# A helical minibinder against a hydrogenase maturation protease

The starting design is a 63-residue minibinder whose two helices lie against a hydrogenase maturation protease from Thermodesulfobacteriota.

Target sequence: MAEKKVVLLLAGDVSLGNGGNALKKFTKKGVVATAYSGGDVAGEARRVPGAVMAGLADLAASLEAGAGLVLVDLGEPDAAGLETALGHVLEIADRRTLVVLAAANALVFYGLGINTKIGTMARPAQARDVTPTLAHIADLPLPDDATGAILYQALKETNLKLTELGKLREALSRMEAALQRDNREPWDKHDCA

Starting binder: QSEKELQKRFKNLQKQVEAFAYANYAYKNNPYLSKKERKKRKRELKRILRRLFKELDELEAAV

Predicted structure:
């Protein structure tokens, strides 16, 4: 069984249109954030431990070598070039792969952990939200200086339950700390035999 | 384990965490507990807390 993997497709200078069959598969089976103003996605994502930059031709090899996050700069393909690139990614990606396409006018999330029933995500997304979201889905370490939000609307219900469990764990941890720091009886050290 | 069973376990865990919060608050704000009673209740609260963390761990593994 392959480990969780992320492919981040950088197309920051490309405005997505209607597209062909490959793009339609991403948008119909994925989640599209159209309230998105672009920006630098790669700078933060490349700082994820173990992230690699690769060309499209080297993508399969990079994933087979164990990279948990591969960034692929698509440059400025025309519509046919984009269709070819997306088709290639679809041939490589499996059930354990998250694909994120970051264009000038939209983010598209497809595959691992993504809710296939939503279509277009209603709330705004920012470039700084990409890395926290992909790291959450694929259990990747998040850079210490990350400030963006996890885009929970894009996630399967199972991921929402994990988030709620995380909130309960934090509440319990705070209550554990408070119980251990009870200073009502400062001399309780004498009782620790 | 079915999704309905997991949701039911999650809601039950939420209720138990809330009950623990009340018990912990009552312990900390009860002026009438003796030193022995405080030590005993603190130990009991710690045991309950460990049980809740265990259930949380099991739910996280099941989801």

Both binder helices rest on a largely hydrophobic strip formed by target L165, L168, L172, M175 and L179, with salt bridges to target R169 alongside. The structures are models, and every effect on binding described here comes from a computed interface score rather than an experiment.

## The helix ends and the hydrophobic strip

What does L59D do to a binder leucine that rests on target L165? The design scores level with the baseline, which is the best design so far. D59 still touches L165, suggesting that this position does not need a hydrophobic side chain.

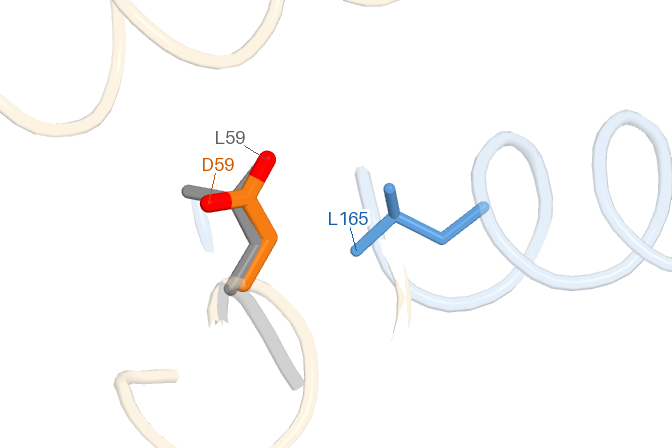
L59D beside target L165, with the old side chain gray, the new one orange and target residues blue. Here and below, any dashes link polar atoms that lie close in one sampled model; a bond that most other predictions lack is treated as absent in the text.

How do E3M, Y27F and D57S fare together? Binder E3 has no steady partner, Y27 touches target L179 and hydrogen-bonds to D182, and D57 pairs with target R169. Predicted affinity holds steady. In a shifted pose, M3 meets target Y152 and T158, F27 loses the D182 bond, and S57 hydrogen-bonds to R169. Gains and losses may cancel.

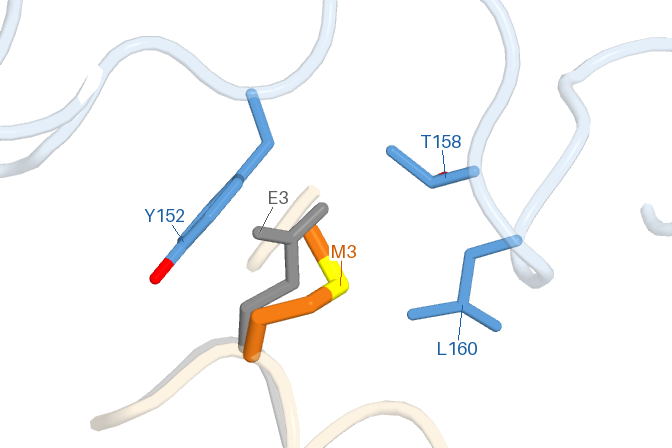
E3M with target Y152, T158 and L160.

What about N24Y, K28Q and E60Y? Binder N24 grazes target M175 and L179, K28 makes a backbone hydrogen bond with R184, and E60 touches L165 and pairs with R169. The score hardly moves. The binder shifts, Y24 meets L179, Q28 loses the bond, and Y60 lies against L165 and R169, perhaps making up for the salt bridge.

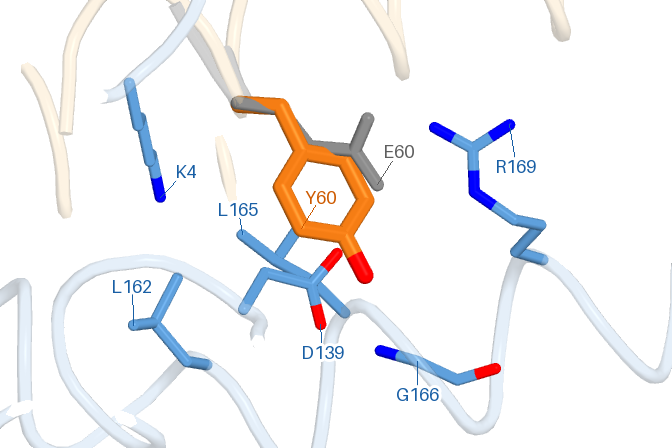
E60Y near target L162, L165 and R169.

What follows from V17M, L56Y and L59S? Binder V17 touches target L168 and L172, L56 touches L165, L168 and R169, and L59 touches L165. The variant scores below the baseline, with no reliable placement on the target. Since position 59 accepts aspartate, crowding at 17 or 56 is the likelier cause.

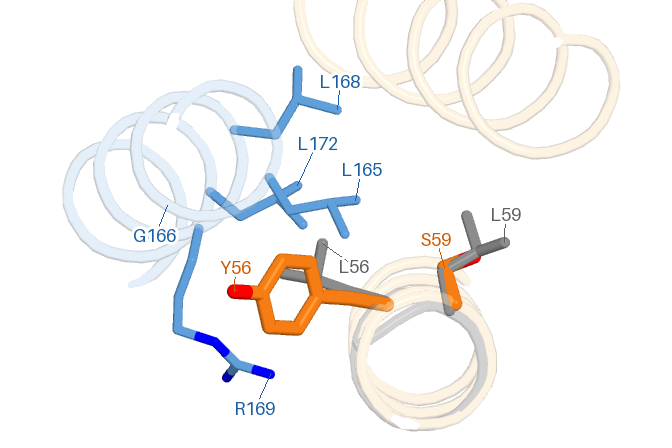
L56Y and L59S overlaid on the earlier pose, near target L165, L168 and R169.

How does the design respond to V17I, F53Y and E60D? Binder V17 sits on target L168 and L172, F53 on R169 and L172, and E60 on L165 and R169. Predicted affinity falls, and the binding position becomes uncertain. These mutations are chemically mild, which hints at a tight fit, but none is tested alone.

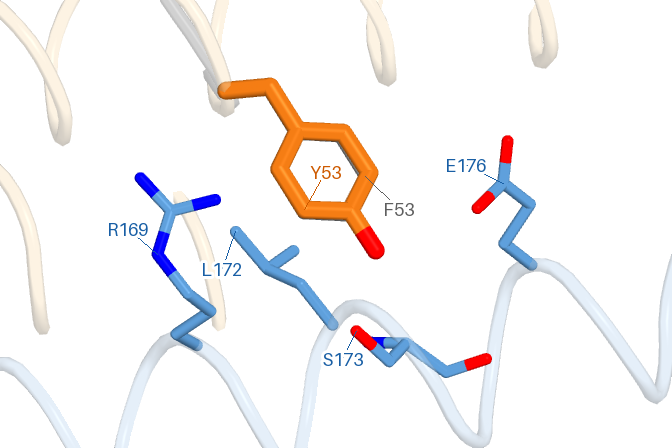
F53Y overlaid on the earlier pose, near target R169, L172 and E176.

What if L56K, L59R and E60R put positive charges on the second helix? All three original residues touch target L165, and L56 and E60 also reach R169. This round scores below the baseline and yields no dependable pose. Repulsion from R169 and burial of a lysine among leucines are plausible reasons.

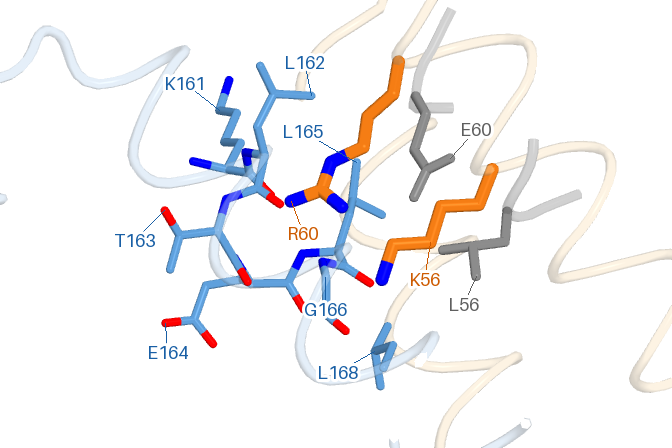
L56K and E60R overlaid on the earlier pose, near target L162, L165 and L168.

## Around target L179 and L168

Where do Q7N, Y27M and K42D lead? Binder Q7 has no steady contact, while Y27 and K42 touch target L179 and Y27 also bonds to D182. Predicted affinity is essentially unchanged. The pose shifts, M27 loses contact, and N7 and D42 only skim the target. Binder K46 now reaches L179, possibly compensating.

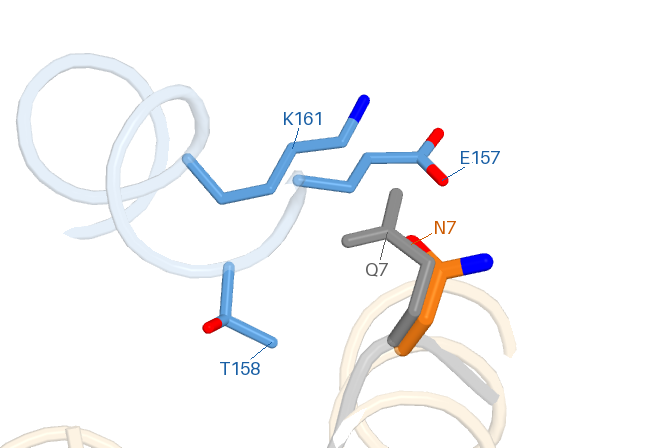
Q7N with target E157, T158 and K161.

What comes of F10V, L49M and F53E? Binder F10 covers target E164, L165 and L168, L49 touches L172 and E176, and F53 touches R169 and L172. Predicted affinity drops, and the model cannot place the binder with confidence. Removing both rings probably strips too much hydrophobic surface, though the individual effects are unknown.

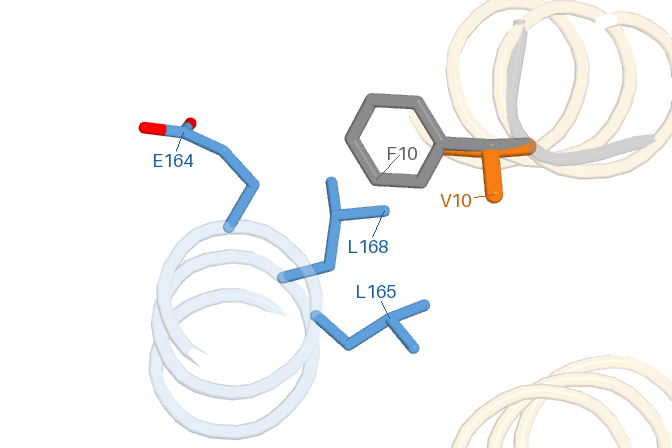
F10V overlaid on the earlier pose, near target E164, L165 and L168.

What does N24L do, where the binder's asparagine only brushes target M175 and L179? It scores above the baseline and is carried forward. L24 nestles against both residues, so a nonpolar side chain appears to suit this patch better than an amide. Tyrosine here brought no net gain, but it came with other mutations and packed only against L179.

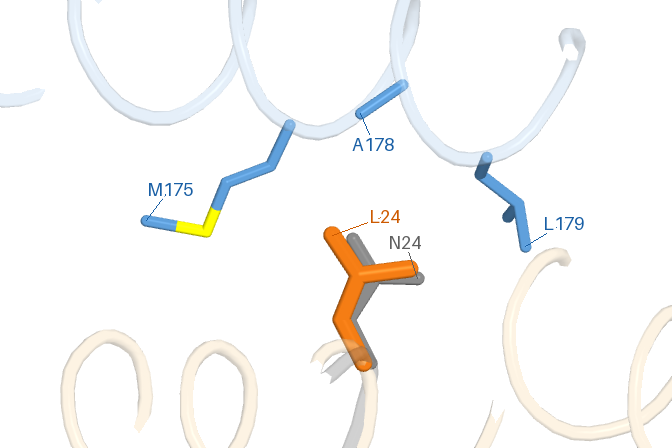
N24L with target M175, A178 and L179.

How does the new baseline take E3G, F10D and L52M? Binder E3 grazes target T158 and N159, F10 covers L160, E164, L165 and L168, and L52 touches L172. Predicted affinity falls. G3 remains marginal and M52 keeps L172. D10 pairs with target K161, but gives up the leucines and sits near negatively charged E164, making it the likeliest cause.

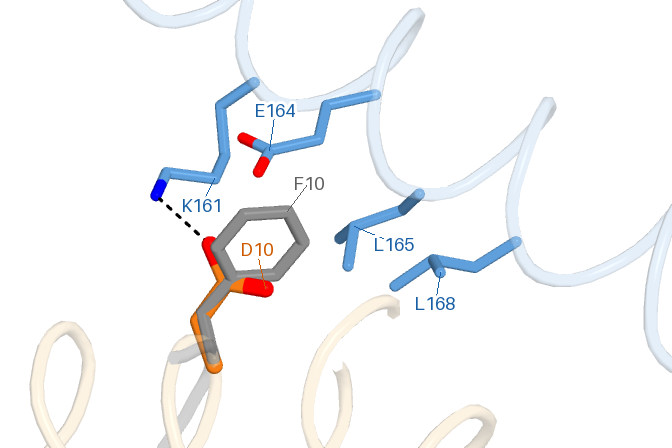
F10D with target K161, E164, L165 and L168.

What happens with K46E, L49G and F53M? Binder K46 skims target L179, L49 rests on E176, and F53 on L172 and E176. The result scores below the baseline. In a shifted pose, E46 touches L179 and hydrogen-bonds to Q180, M53 meets R169 and L172, and G49 nearly loses E176. Glycine removes packing and tends to weaken helices, which may outweigh the new bond.

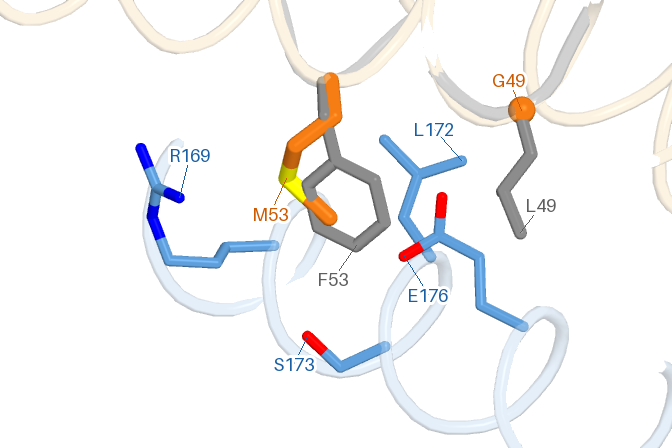
F53M and L49G with target R169, L172, S173 and E176.

What is the effect of L13P, P31E and L59V? Binder L13 touches target L168, P31 lies in a loop without steady contact, and L59 touches L165. Predicted affinity falls sharply, and no trustworthy pose emerges. Proline lacks the backbone NH that a helix needs, so disruption of the first helix is the leading suspect.

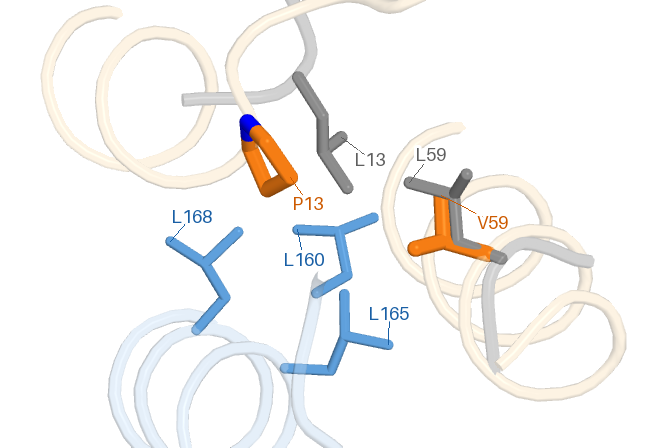
L13P and L59V overlaid on the earlier pose, near target L160, L165 and L168.

## The middle and margins of the interface

Does Y25H matter, given that the binder's tyrosine has no steady partner? The variant scores on a par with the baseline. H25 also stays clear of the target, which probably explains the tie.

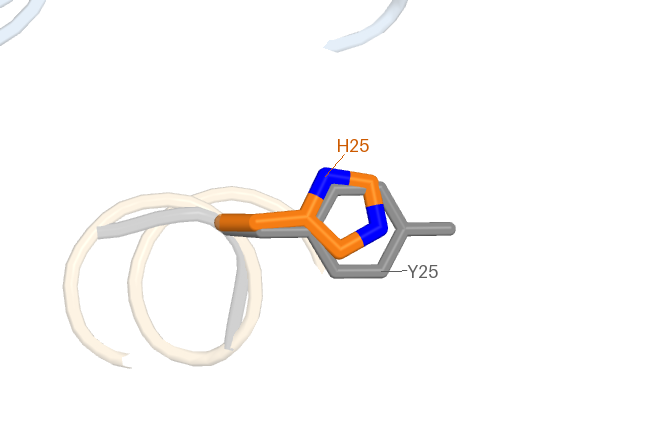
Y25H, with no target residue close enough to be drawn.

What about shortening side chains with F20I, K28G and F53V? Binder F20 touches target M175, K28 bonds to the A178 backbone, and F53 touches L172 and E176. Predicted affinity stays about the same. I20 keeps M175 and V53 keeps L172, while G28 loses its bond. New contacts from binder A21 to target C192, and from L24 to W187 and C192, may offset the losses.

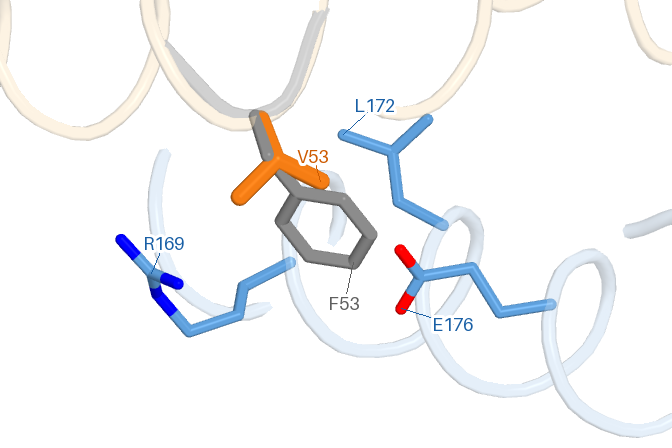
F53V with target R169, L172 and E176.

How does E60W fare, replacing a binder glutamate that touches target L165 and pairs with R169? It scores about even with the baseline. W60 lies against target Q153 and L165. As with tyrosine here, aromatic packing seems able to stand in for the salt bridge.

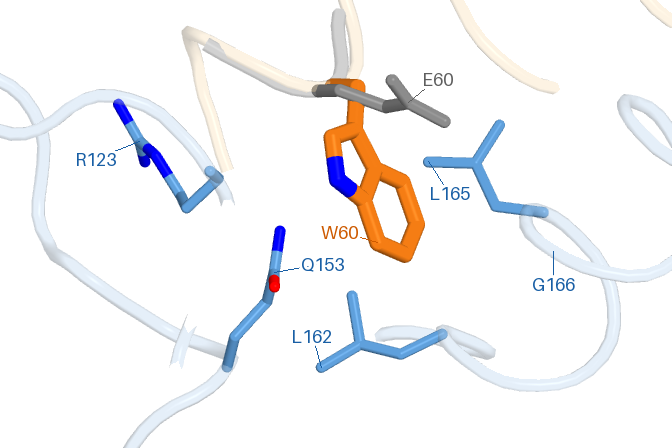
E60W near target Q153, L162 and L165.

What do A19D, N29D and K39R do at binder positions with no steady target contact? Predicted affinity rises greatly, and all three are kept. Each forms a salt bridge: D19 with target R123, D29 with R128, and R39 with D191. Binder Q7, F10 and Q14 also gain contacts with target E157, N159 and Y152, respectively. Matching charges probably extend the interface beyond the hydrophobic strip, but no mutation can be credited alone.

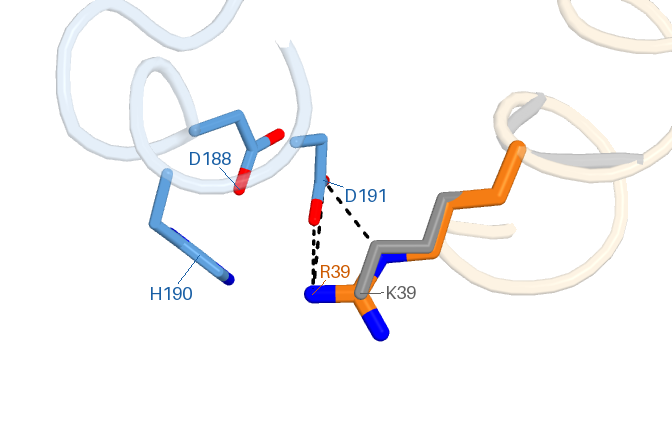
K39R with target D188, H190 and D191.

## What this target wants from a binder

The best design carries A19D, N24L, N29D and K39R. It scores far above the start, and its interface is modelled with confidence.

Final binder: QSEKELQKRFKNLQKQVEDFAYALYAYKDNPYLSKKERRKRKRELKRILRRLFKELDELEAAV

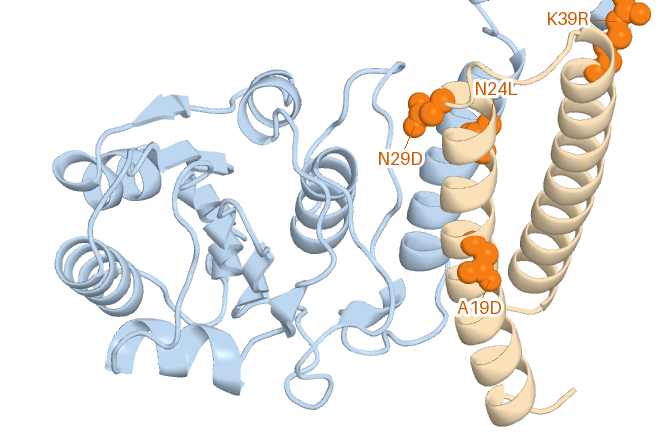
The final complex, with the target pale blue, the binder pale orange and side chains that differ from the start as orange spheres.

The predictions favor a hydrophobic face along the target's L165 to L179 strip. Binder F10, L13, V17, F20, L49, L52, F53 and L56 supply most of it, and leucine at 24 adds packing against target M175 and L179. Around that face, they favor acidic side chains at binder 19 and 29, opposite target R123 and R128, and arginine at 39, opposite D191.

There is some latitude: binder position 25 accepts histidine, 59 aspartate and 60 an aromatic ring, while smaller hydrophobic residues at 20 and 53 are tolerated in one combination.

The predictions argue against losing the ring at binder 10, enlarging 17 or 56, clustering positive charge near target R169, and placing proline at 13 or glycine at 49. These cautions all come from combined mutations, so they are inferences about which change does the harm.